Mutating a minibinder against a mitochondrial translocase subunit

The target was a mitochondrial import inner membrane translocase subunit from Adineta ricciae.

Target sequence: MSLEPGKLDVSQRRQIMTTVQQQLAIQMAQELLQKLSDKCFKACVPKPGGTLSSSEQKCIGQCSDRYMEAWNIVSRAYGERIKREQQRQ

Starting design: DDDDDEEEAEKLKKFFQMILQLIALLKKQKEEIDEDDDEDDEERRRKKARIEAYAILIDRFFDKWNKPNKHGKHRPPGNKFQRIVKYLLRKILQ

A model of the two together, with the target as the first chain:
């Protein structure tokens, strides 16, 4: 998709900003998921056997619950930021 | 407000699309592990277990995301998407 710079439309500028912010939030969420996955894997699976045992799966679930608040903050902050950008016009 | 509800629905749709793309990537990575002849068996098992741990973490976070807000008005559009996500995660864990 080509861009036409110098065309200053409030609606087009708002749409571009929203798209950029959505892409950044998605990338941040993916990086958070990967980092939390690595943390829980290292904590719960010291000797991997190819498939996770029931106790290892439970450990990862409990570990994920400890990070759930951080995940909620990231996902909620994205929603609040997009709302504020649209209210500014 | 109607604008807030539409905005929240669009954010949830984009988030679910990202989750689906991530799950597809994890499945492809797991399949490629079996095709890599250069790695020893221990490292191959470790990579598979790491992908399974990732899938479990996504499943857990997705369960929390589907809980109703205390306001009761906002419902994430999640029933069909949740079923698809759970189905795809189960395929990874097989």
């Amino acid at each position: 998709m080509s861009l036409e710079p110098g065309k200053l439309d409030v609606s087009q500028r708002r749409q571009i900003m929203t798209t950029v912010q959505q892409q950044l939030a998605i990338q941040m969420a993916q990086e958070l998921l990967q980092k939390l996955s690595d943390k829980c894997f290292k904590a719960c699976v010291p000797k991997p056997g190819g498939t996770l045992s029931s106790s290892e799966q439970k450990c990862i679930g409990q570990c994920s619950d400890r990070y759930m608040e951080a995940w909620n903050i990231v996902s909620r902050a994205y929603g609040e930021r997009i709302k504020r950008e649209q209210q500014r016009q | 407000d109607d604008d807030d509800d539409e905005e929240e629905a669009e954010k949830l749709k984009k988030f679910f699309q990202m989750i689906l793309q991530l799950i597809a990537l994890l499945k492809k990575q797991k399949e490629e592990i079996d095709e890599d002849d250069d790695e020893d068996d221990e490292e191959r098992r470790r990579k598979k277990a790491r992908i399974e741990a990732y899938a479990i973490l996504i499943d857990r976070f997705f369960d929390k995301w589907n809980k109703p807000n205390k306001h009761g008005k906002h419902r994430p559009p999640g029933n069909k998407f949740q079923r698809i996500v759970k189905y795809l995660l189960r395929k990874i864990l097989q």

All structures and outcomes here were computed, and none was tested experimentally.

The 94-residue binder lay against the target mainly through its second helix. Binder Ala49 and Ala53 faced target Phe41, while binder Leu57 and Phe61 covered a hydrophobic patch around target Leu33 and Leu36. Binder Arg50 and Arg60 formed salt bridges with target Asp38 and Asp65. The first helix added contacts with target Ile26, Trp71 and Tyr78. Each mutant was built from and compared with the best design so far, called the template. All mutated positions are the binder's.

1. Arg45Lys + Arg46Ala + Ile56His. Arg45 had rested on target Gly49 and Gly50, Arg46 on target Phe41 and Pro48, and Ile56 on target Gln57 and Ile60. Predicted binding was sharply reduced, and no reliable placement emerged. Alanine may have left target Phe41 uncovered, but the mutations could not be judged separately.

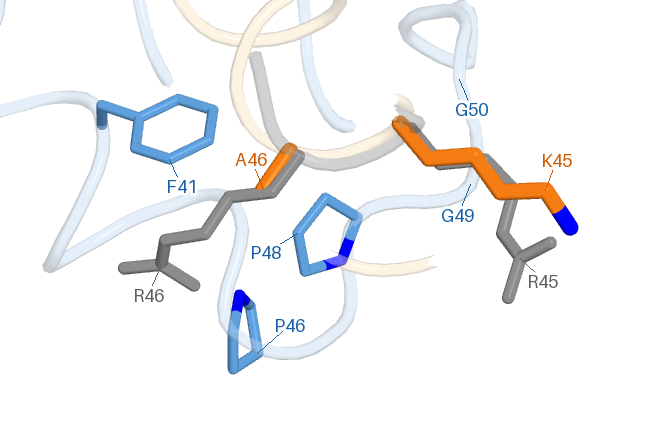
Arg45Lys and Arg46Ala by target Phe41, Pro48 and Gly49, with old side chains gray, new ones orange and target residues blue. These views use one predicted model apiece and draw its polar contacts as dashes; the text goes by what most predictions agree on, which may be fewer bonds.

2. Lys11Arg + Leu25Met + Arg45Lys + Arg50Tyr. Lys11 had touched target Tyr78, Leu25 nothing consistently, and Arg45 the target's glycine loop; Arg50 had contacted target Asp38 and Phe41. The modelled interface improved, and this became the template. Tyr50 hydrogen-bonded to target Asp38 and lay against Ser37 and Phe41, while Arg11 also reached target Gln22. Tyrosine plausibly suited a site offering both an aromatic neighbour and a hydrogen-bond acceptor.

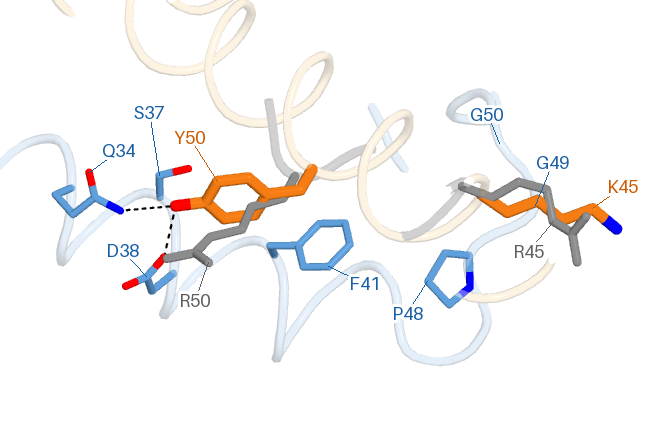
Arg50Tyr and Arg45Lys with target Asp38, Phe41 and Gly49.

3. Glu7Asp + Phe15Trp + Arg46Tyr + Tyr54Asp. Glu7 had hydrogen-bonded to target Gln86. Phe15 had met target Trp71, Arg46 target Phe41 and Pro48, and Tyr54 target Leu33, Gln34 and Ser37. The mutant underperformed in silico. The new aromatics kept their predecessors' partners, but Asp7 lost its bond and Asp54 only hydrogen-bonded to target Ser37. Either loss might have contributed.

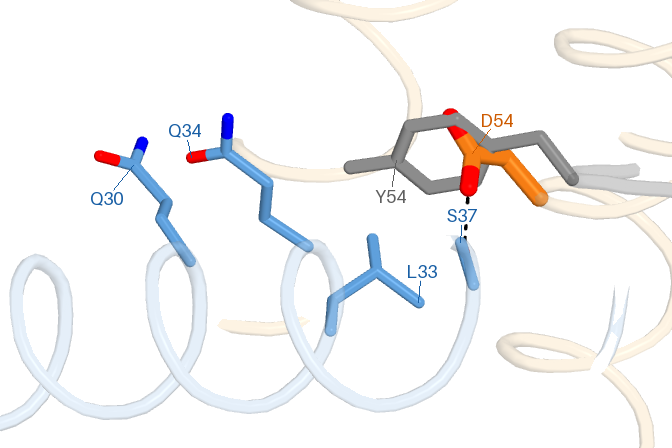
Tyr54Asp beside target Leu33, Gln34 and Ser37.

4. Ala49Ser + Tyr54Glu + Ile56His + Pro68Lys. Ala49 had touched target Phe41, Tyr54 target Leu33, Gln34 and Ser37, and Ile56 target Gln57 and Ile60; Pro68 had no stable partner. This mutant was predicted to bind more tightly and was carried forward. The pose shifted, and Ser49 hydrogen-bonded to the backbone of target Gly49, Gly50 and Thr51. Anchoring that loop may have outweighed the sparser contacts of Glu54 and His56. With Lys45 and His56 now both accepted, Arg46Ala became the main suspect in mutant 1.

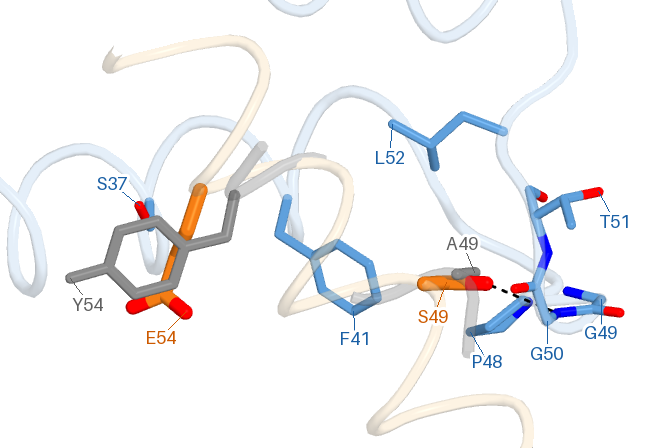
Ala49Ser and Tyr54Glu with target Ser37, Phe41 and the Gly49–Thr51 loop.

5. Glu7Pro + Gln17Leu + Met18Arg + Leu57Ile. Glu7 had been free, and Gln17 had grazed target Gln22. Met18 had lain on target Ile26 and Ala29, and Leu57 among target Leu33, Leu36, Ser37, Ile60 and Ser64. The modelled interface deteriorated badly. Ile57 kept the same partners, but Arg18 lost target Ala29 and the first helix shed other contacts as the pose moved. A charge on a nonpolar patch, or proline within a helix, could have been responsible.

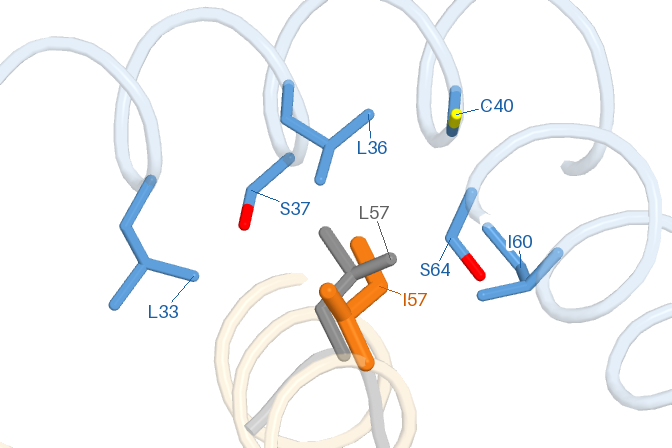
Leu57Ile among target Leu33, Leu36 and Ile60.

6. Leu22Asn + Lys48Glu + Glu54Asn + Arg60Met. Leu22 had contacted target Ala29, Gln30 and Trp71, and Lys48 target Gly50. Glu54 had skimmed the target near Leu33, and Arg60 had paired with target Asp65. Predicted binding fell steeply, leaving no dependable pose. A polar amide in place of Leu22 was one plausible cause.

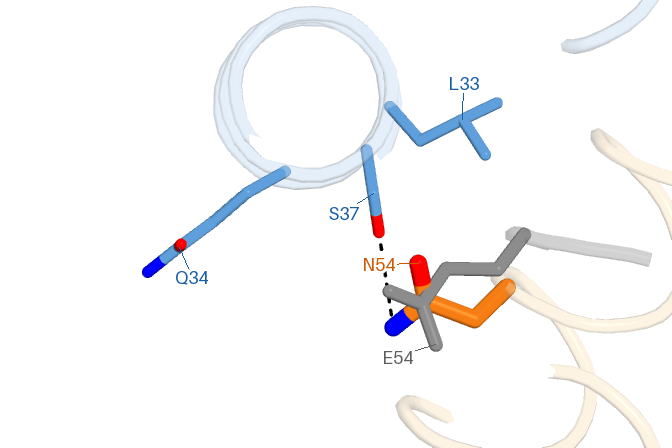
Glu54Asn near target Leu33, Gln34 and Ser37.

7. Leu22Arg + Lys45Met + Glu52Gly + Ala53Lys. Leu22 had sat by target Ala29 and Trp71, Lys45 on the target's glycine loop, Glu52 on target Thr51 and Leu52, and Ala53 on target Ile60. The mutant was predicted to bind far more weakly and could not be placed with confidence. Two charges had entered largely nonpolar sites, and glycine probably loosened the helix.

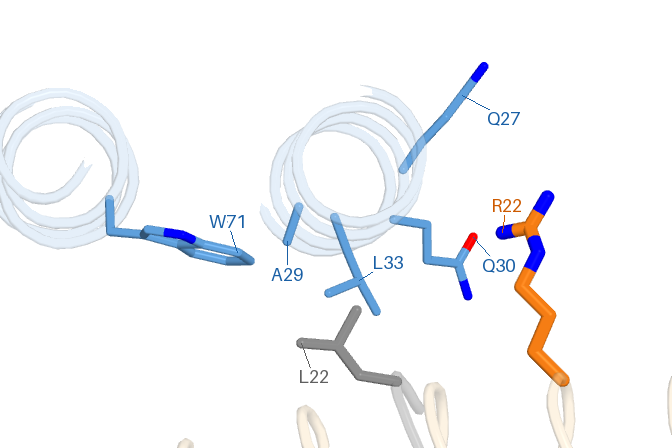
Leu22Arg, overlaid on the template pose, with target Ala29, Gln30 and Trp71.

8. Gln21Glu + Tyr50Val + Glu54Asp + Leu57Lys. Gln21 had touched target Ile26, and Tyr50 had bonded to target Asp38 and the Gln34 backbone. Glu54 had been peripheral, and Leu57 central to the hydrophobic patch. In silico the mutant underperformed severely, with no trustworthy pose. Valine could not supply tyrosine's hydrogen bonds, and burying Lys57 was probably costly.

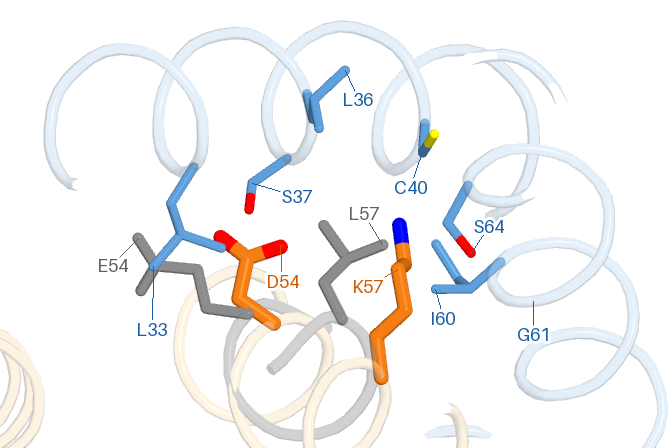
Leu57Lys and Glu54Asp, overlaid on the template pose, with target Leu33, Leu36 and Ile60.

9. Ser49Ile + Ala53Val + Arg60Ile. Ser49 had bonded to the target's loop backbone, Ala53 had touched only target Ile60, and Arg60 had held the salt bridge to target Asp65. Predicted binding improved, giving a new template. Ile49 spread across target Phe41 and the loop from Pro48 to Leu52, while Val53 met target Ser37, Phe41, Leu52 and Ile60. Binder Ile60 made little contact. Fuller nonpolar packing around target Phe41 apparently outweighed the lost polar bonds.

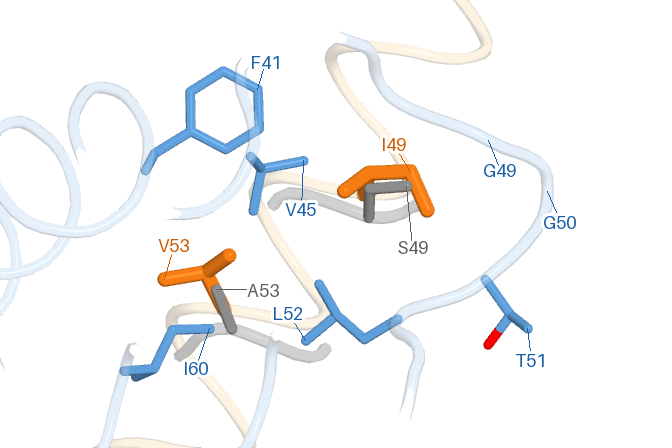
Ser49Ile and Ala53Val with target Phe41, Leu52 and Ile60.

10. Phe15Tyr + Leu22Phe + Tyr50Phe + Phe61Met. Phe15 had touched target Ser75, Leu22 target Ala29, Gln30 and Leu33, and Phe61 target Leu36 and Trp71. Tyr50 had bonded to target Gln34 and Asp38. The modelled interface deteriorated greatly. Phe50 kept its packing without the hydrogen bonds, Tyr15 lost contact, and Met61 traded target Leu36 for Met68. Phe22 gained target Trp71, evidently too little to compensate.

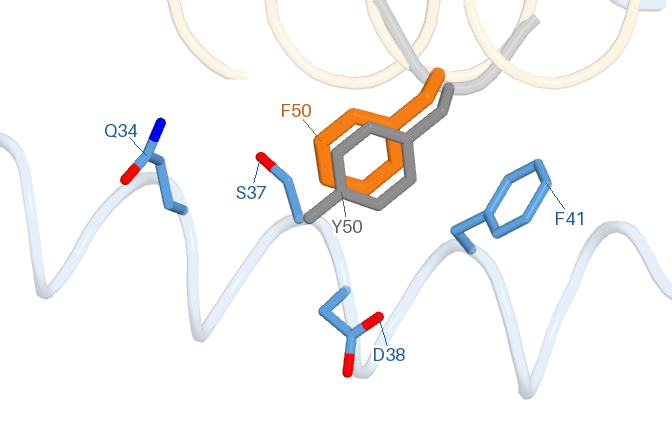
Tyr50Phe beside target Gln34, Asp38 and Phe41.

11. Met18Ala + Leu57Asp + Lys68Tyr + His71Ile. Met18 had covered target Ile26, Ala29 and Trp71, and Leu57 the patch around target Leu36. Lys68 had hydrogen-bonded to target Asn72, while His71 had been free. Much weaker binding was predicted, with no settled pose. Burying a carboxylate at position 57 and truncating Met18 were the likeliest causes.

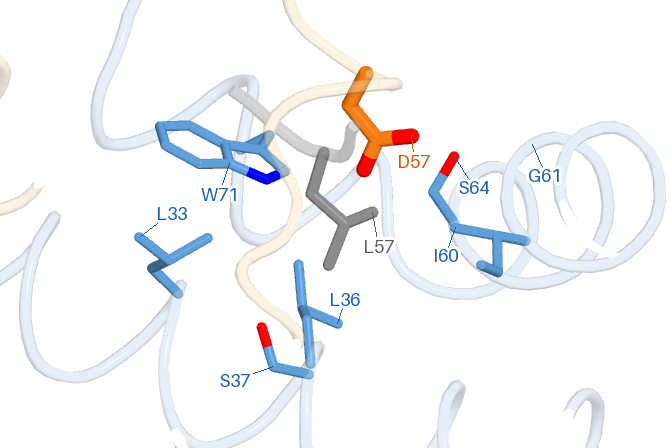
Leu57Asp, overlaid on the template pose, with target Leu33, Leu36 and Ile60.

12. Lys45Gln + Tyr50Gln + Glu52Gln + Glu54Leu. Lys45 had touched target Gly49, and Tyr50 target Gln34, Ser37, Asp38 and Phe41. Glu52 had bonded to target Thr51 and the Leu52 backbone, and Glu54 had brushed target Leu33. Predicted binding was reduced. Gln50 kept a hydrogen bond to target Asp38 but lost the ring's packing, suggesting that this bond alone was insufficient. Gln45 and Gln52 bonded to the target's loop backbone, and Leu54 settled against target Leu33 and Ser37.

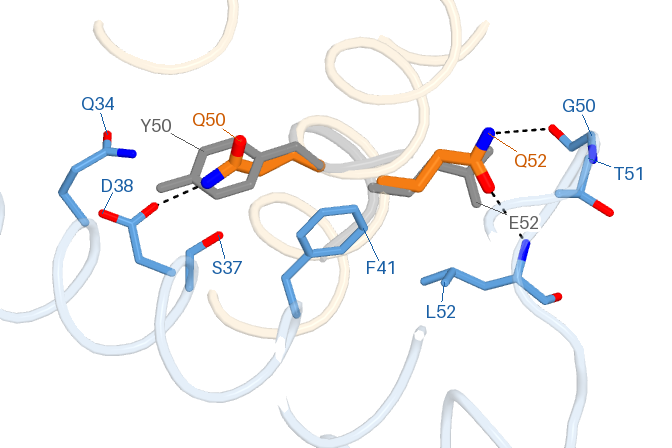
Tyr50Gln and Glu52Gln with target Asp38, Phe41 and Thr51.

13. Leu22Val + Tyr50Lys + Glu54Asp + Leu57Lys. Leu22 and Leu57 had both contacted target Leu33, Tyr50 had spanned target Asp38 and Phe41, and Glu54 had made only glancing contact. The mutant fell far behind in silico and found no convincing pose. As in mutant 8, losing the tyrosine and charging position 57 were likely causes, though neither was isolated.

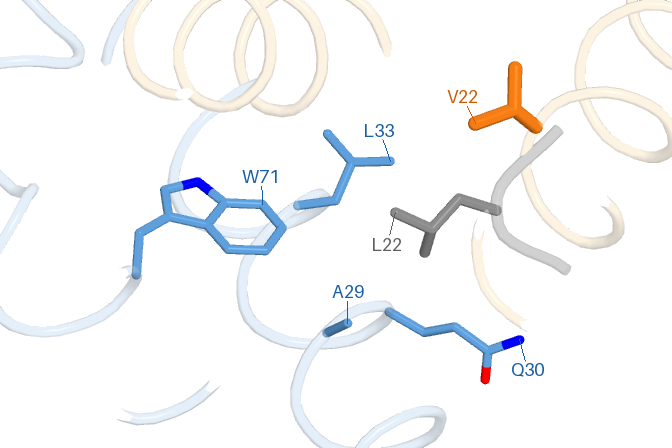
Leu22Val, overlaid on the template pose, with target Ala29, Gln30 and Leu33.

14. Val53Ala + Ile60Leu + Phe61Leu + Lys64Gln. Val53 had filled the space by target Phe41, Leu52 and Ile60, and binder Ile60 had grazed target Gly61 and Ser64. Phe61 had met target Leu36 and Trp71, and Lys64 had paired with target Asp65. The modelled interface deteriorated. Ala53 scarcely reached its neighbours, Leu61 lost target Leu36, and Gln64 gave up the salt bridge. Each loss could have contributed.

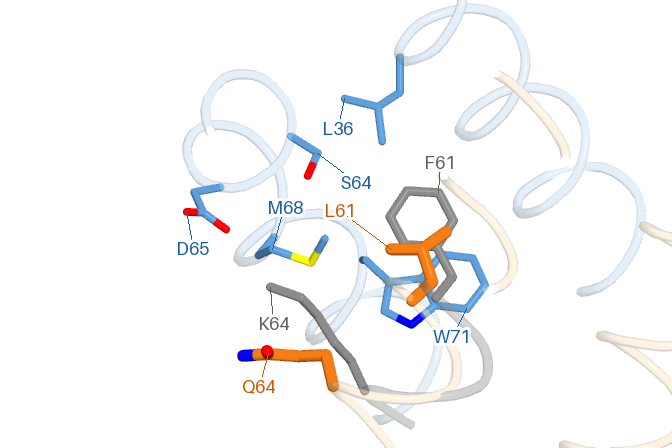
Phe61Leu and Lys64Gln with target Leu36, Asp65 and Trp71.

15. Phe15Met + Ile49Thr + Glu52Asn + Phe61Tyr. Phe15 had rested on target Ser75, Ile49 and Glu52 on the loop around target Thr51, and Phe61 on target Leu36 and Trp71. Predicted binding dropped drastically, and the pose became uncertain. Shorter side chains may have loosened the hold on the loop, and Tyr61 may have buried an unpaired hydroxyl.

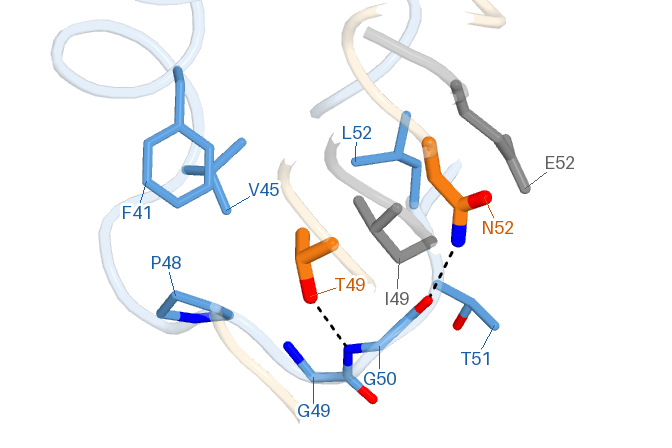
Ile49Thr and Glu52Asn with target Phe41, Thr51 and Leu52.

16. Arg11Gly + Tyr50Phe + Glu52Gln. Arg11 had touched target Glu80, Tyr50 had bonded to target Gln34 and Asp38, and Glu52 to target Thr51 and Leu52. This mutant was predicted to bind more weakly. Gly11 hardly reached the target, Gln52 exchanged target Thr51 for the Gly50 backbone as a bonding partner, and Phe50 again packed without hydrogen bonds. With mutant 12, this suggested that position 50 needed both ring and hydroxyl, although the shared Glu52Gln clouded the inference.

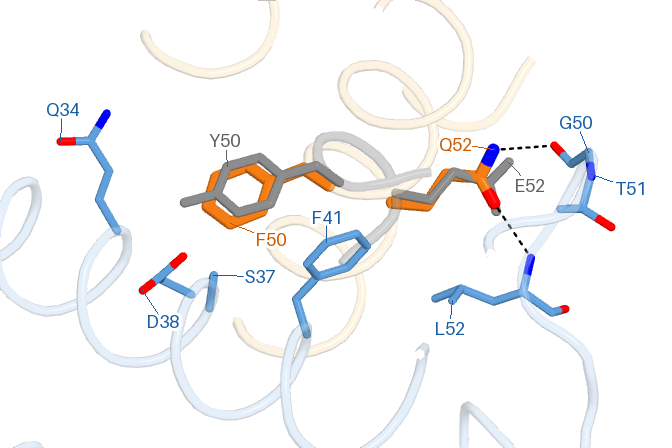
Tyr50Phe and Glu52Gln with target Gln34, Asp38 and Thr51.

17. Phe15Ile + Leu26Arg + Arg46Ala + Lys64Glu. Phe15 had contacted target Ser75, Leu26 had brushed target Leu33, Arg46 had covered target Phe41, and Lys64 had paired with target Asp65. The mutant underperformed heavily in silico, without a reliable pose. Glu64 would probably repel target Asp65, and Arg46Ala had already been suspect.

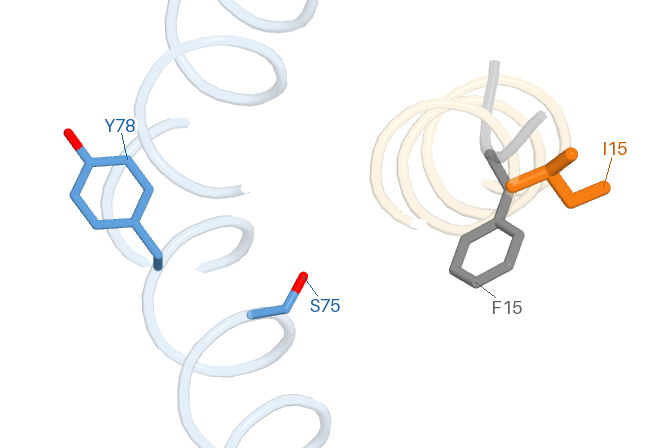
Phe15Ile near target Ser75 and Tyr78.

18. Leu26Phe + Ile49Phe + Glu54Asp + Ile58Met. Leu26 and Glu54 had lightly touched target Leu33, Ile58 had packed against it, and Ile49 had nestled between target Phe41 and the loop. Predicted binding was greatly reduced, and no clear placement remained. Phenylalanine may have been too bulky for the space that isoleucine filled.

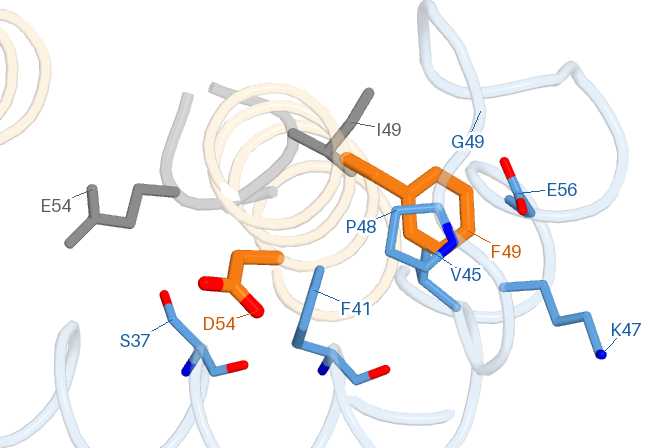
Ile49Phe and Glu54Asp, overlaid on the template pose, with target Ser37, Phe41 and Pro48.

19. Phe15Leu + Arg46Ser + His71Met. Phe15 had lain against target Ser75 and Arg46 against target Phe41, while His71 had no regular partner. Far weaker binding was predicted, with no credible pose. The modest contacts at stake did not explain so large an effect, although every mutant altering Phe15 or Arg46 had lost ground.

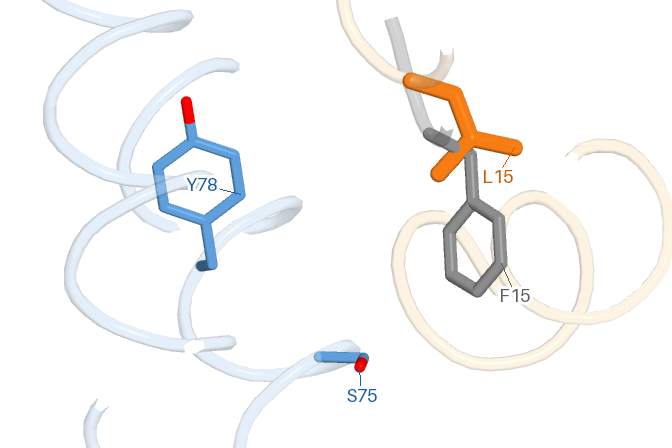
Phe15Leu near target Ser75 and Tyr78.

Mutant 9, which included the mutations of mutants 2 and 4 apart from the superseded Ser49, was the best design. It far outperformed the start in silico, and its interface was modelled with confidence.

Final design: DDDDDEEEAERLKKFFQMILQLIAMLKKQKEEIDEDDDEDDEERKRKKIYIEVEAHLIDIFFDKWNKKNKHGKHRPPGNKFQRIVKYLLRKILQ

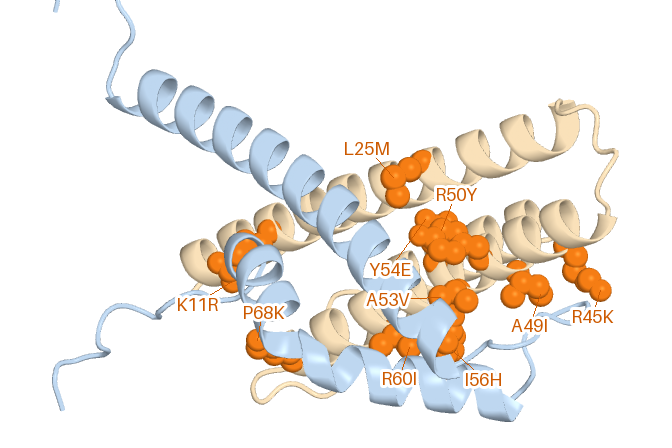
The final complex, with the target pale blue, the binder pale orange and side chains that differ from the start as orange spheres.

Because mutations always came in groups, single-position preferences remained inferences. The predictions favored medium-sized nonpolar side chains around target Phe41, Leu52 and Ile60, supplied by binder Ile49 and Val53. Beside them they favored Tyr50, packing on target Phe41 while bonding to Asp38 and the Gln34 backbone, and Glu52, holding the target's loop. Binder Leu57 and Phe61 suited the patch formed by target Leu33, Leu36 and Trp71, with binder Met18, Leu22 and Met25 extending the cover along the target from Ile26 to Gln34. At the edges, the predictions favored keeping binder Phe15, Arg46 and a positive Lys64 opposite target Asp65. They disfavored charges at binder positions 18, 22, 53 and 57, an aromatic ring at 49, short side chains at 46 and 52, and giving up either the ring or the hydroxyl at 50.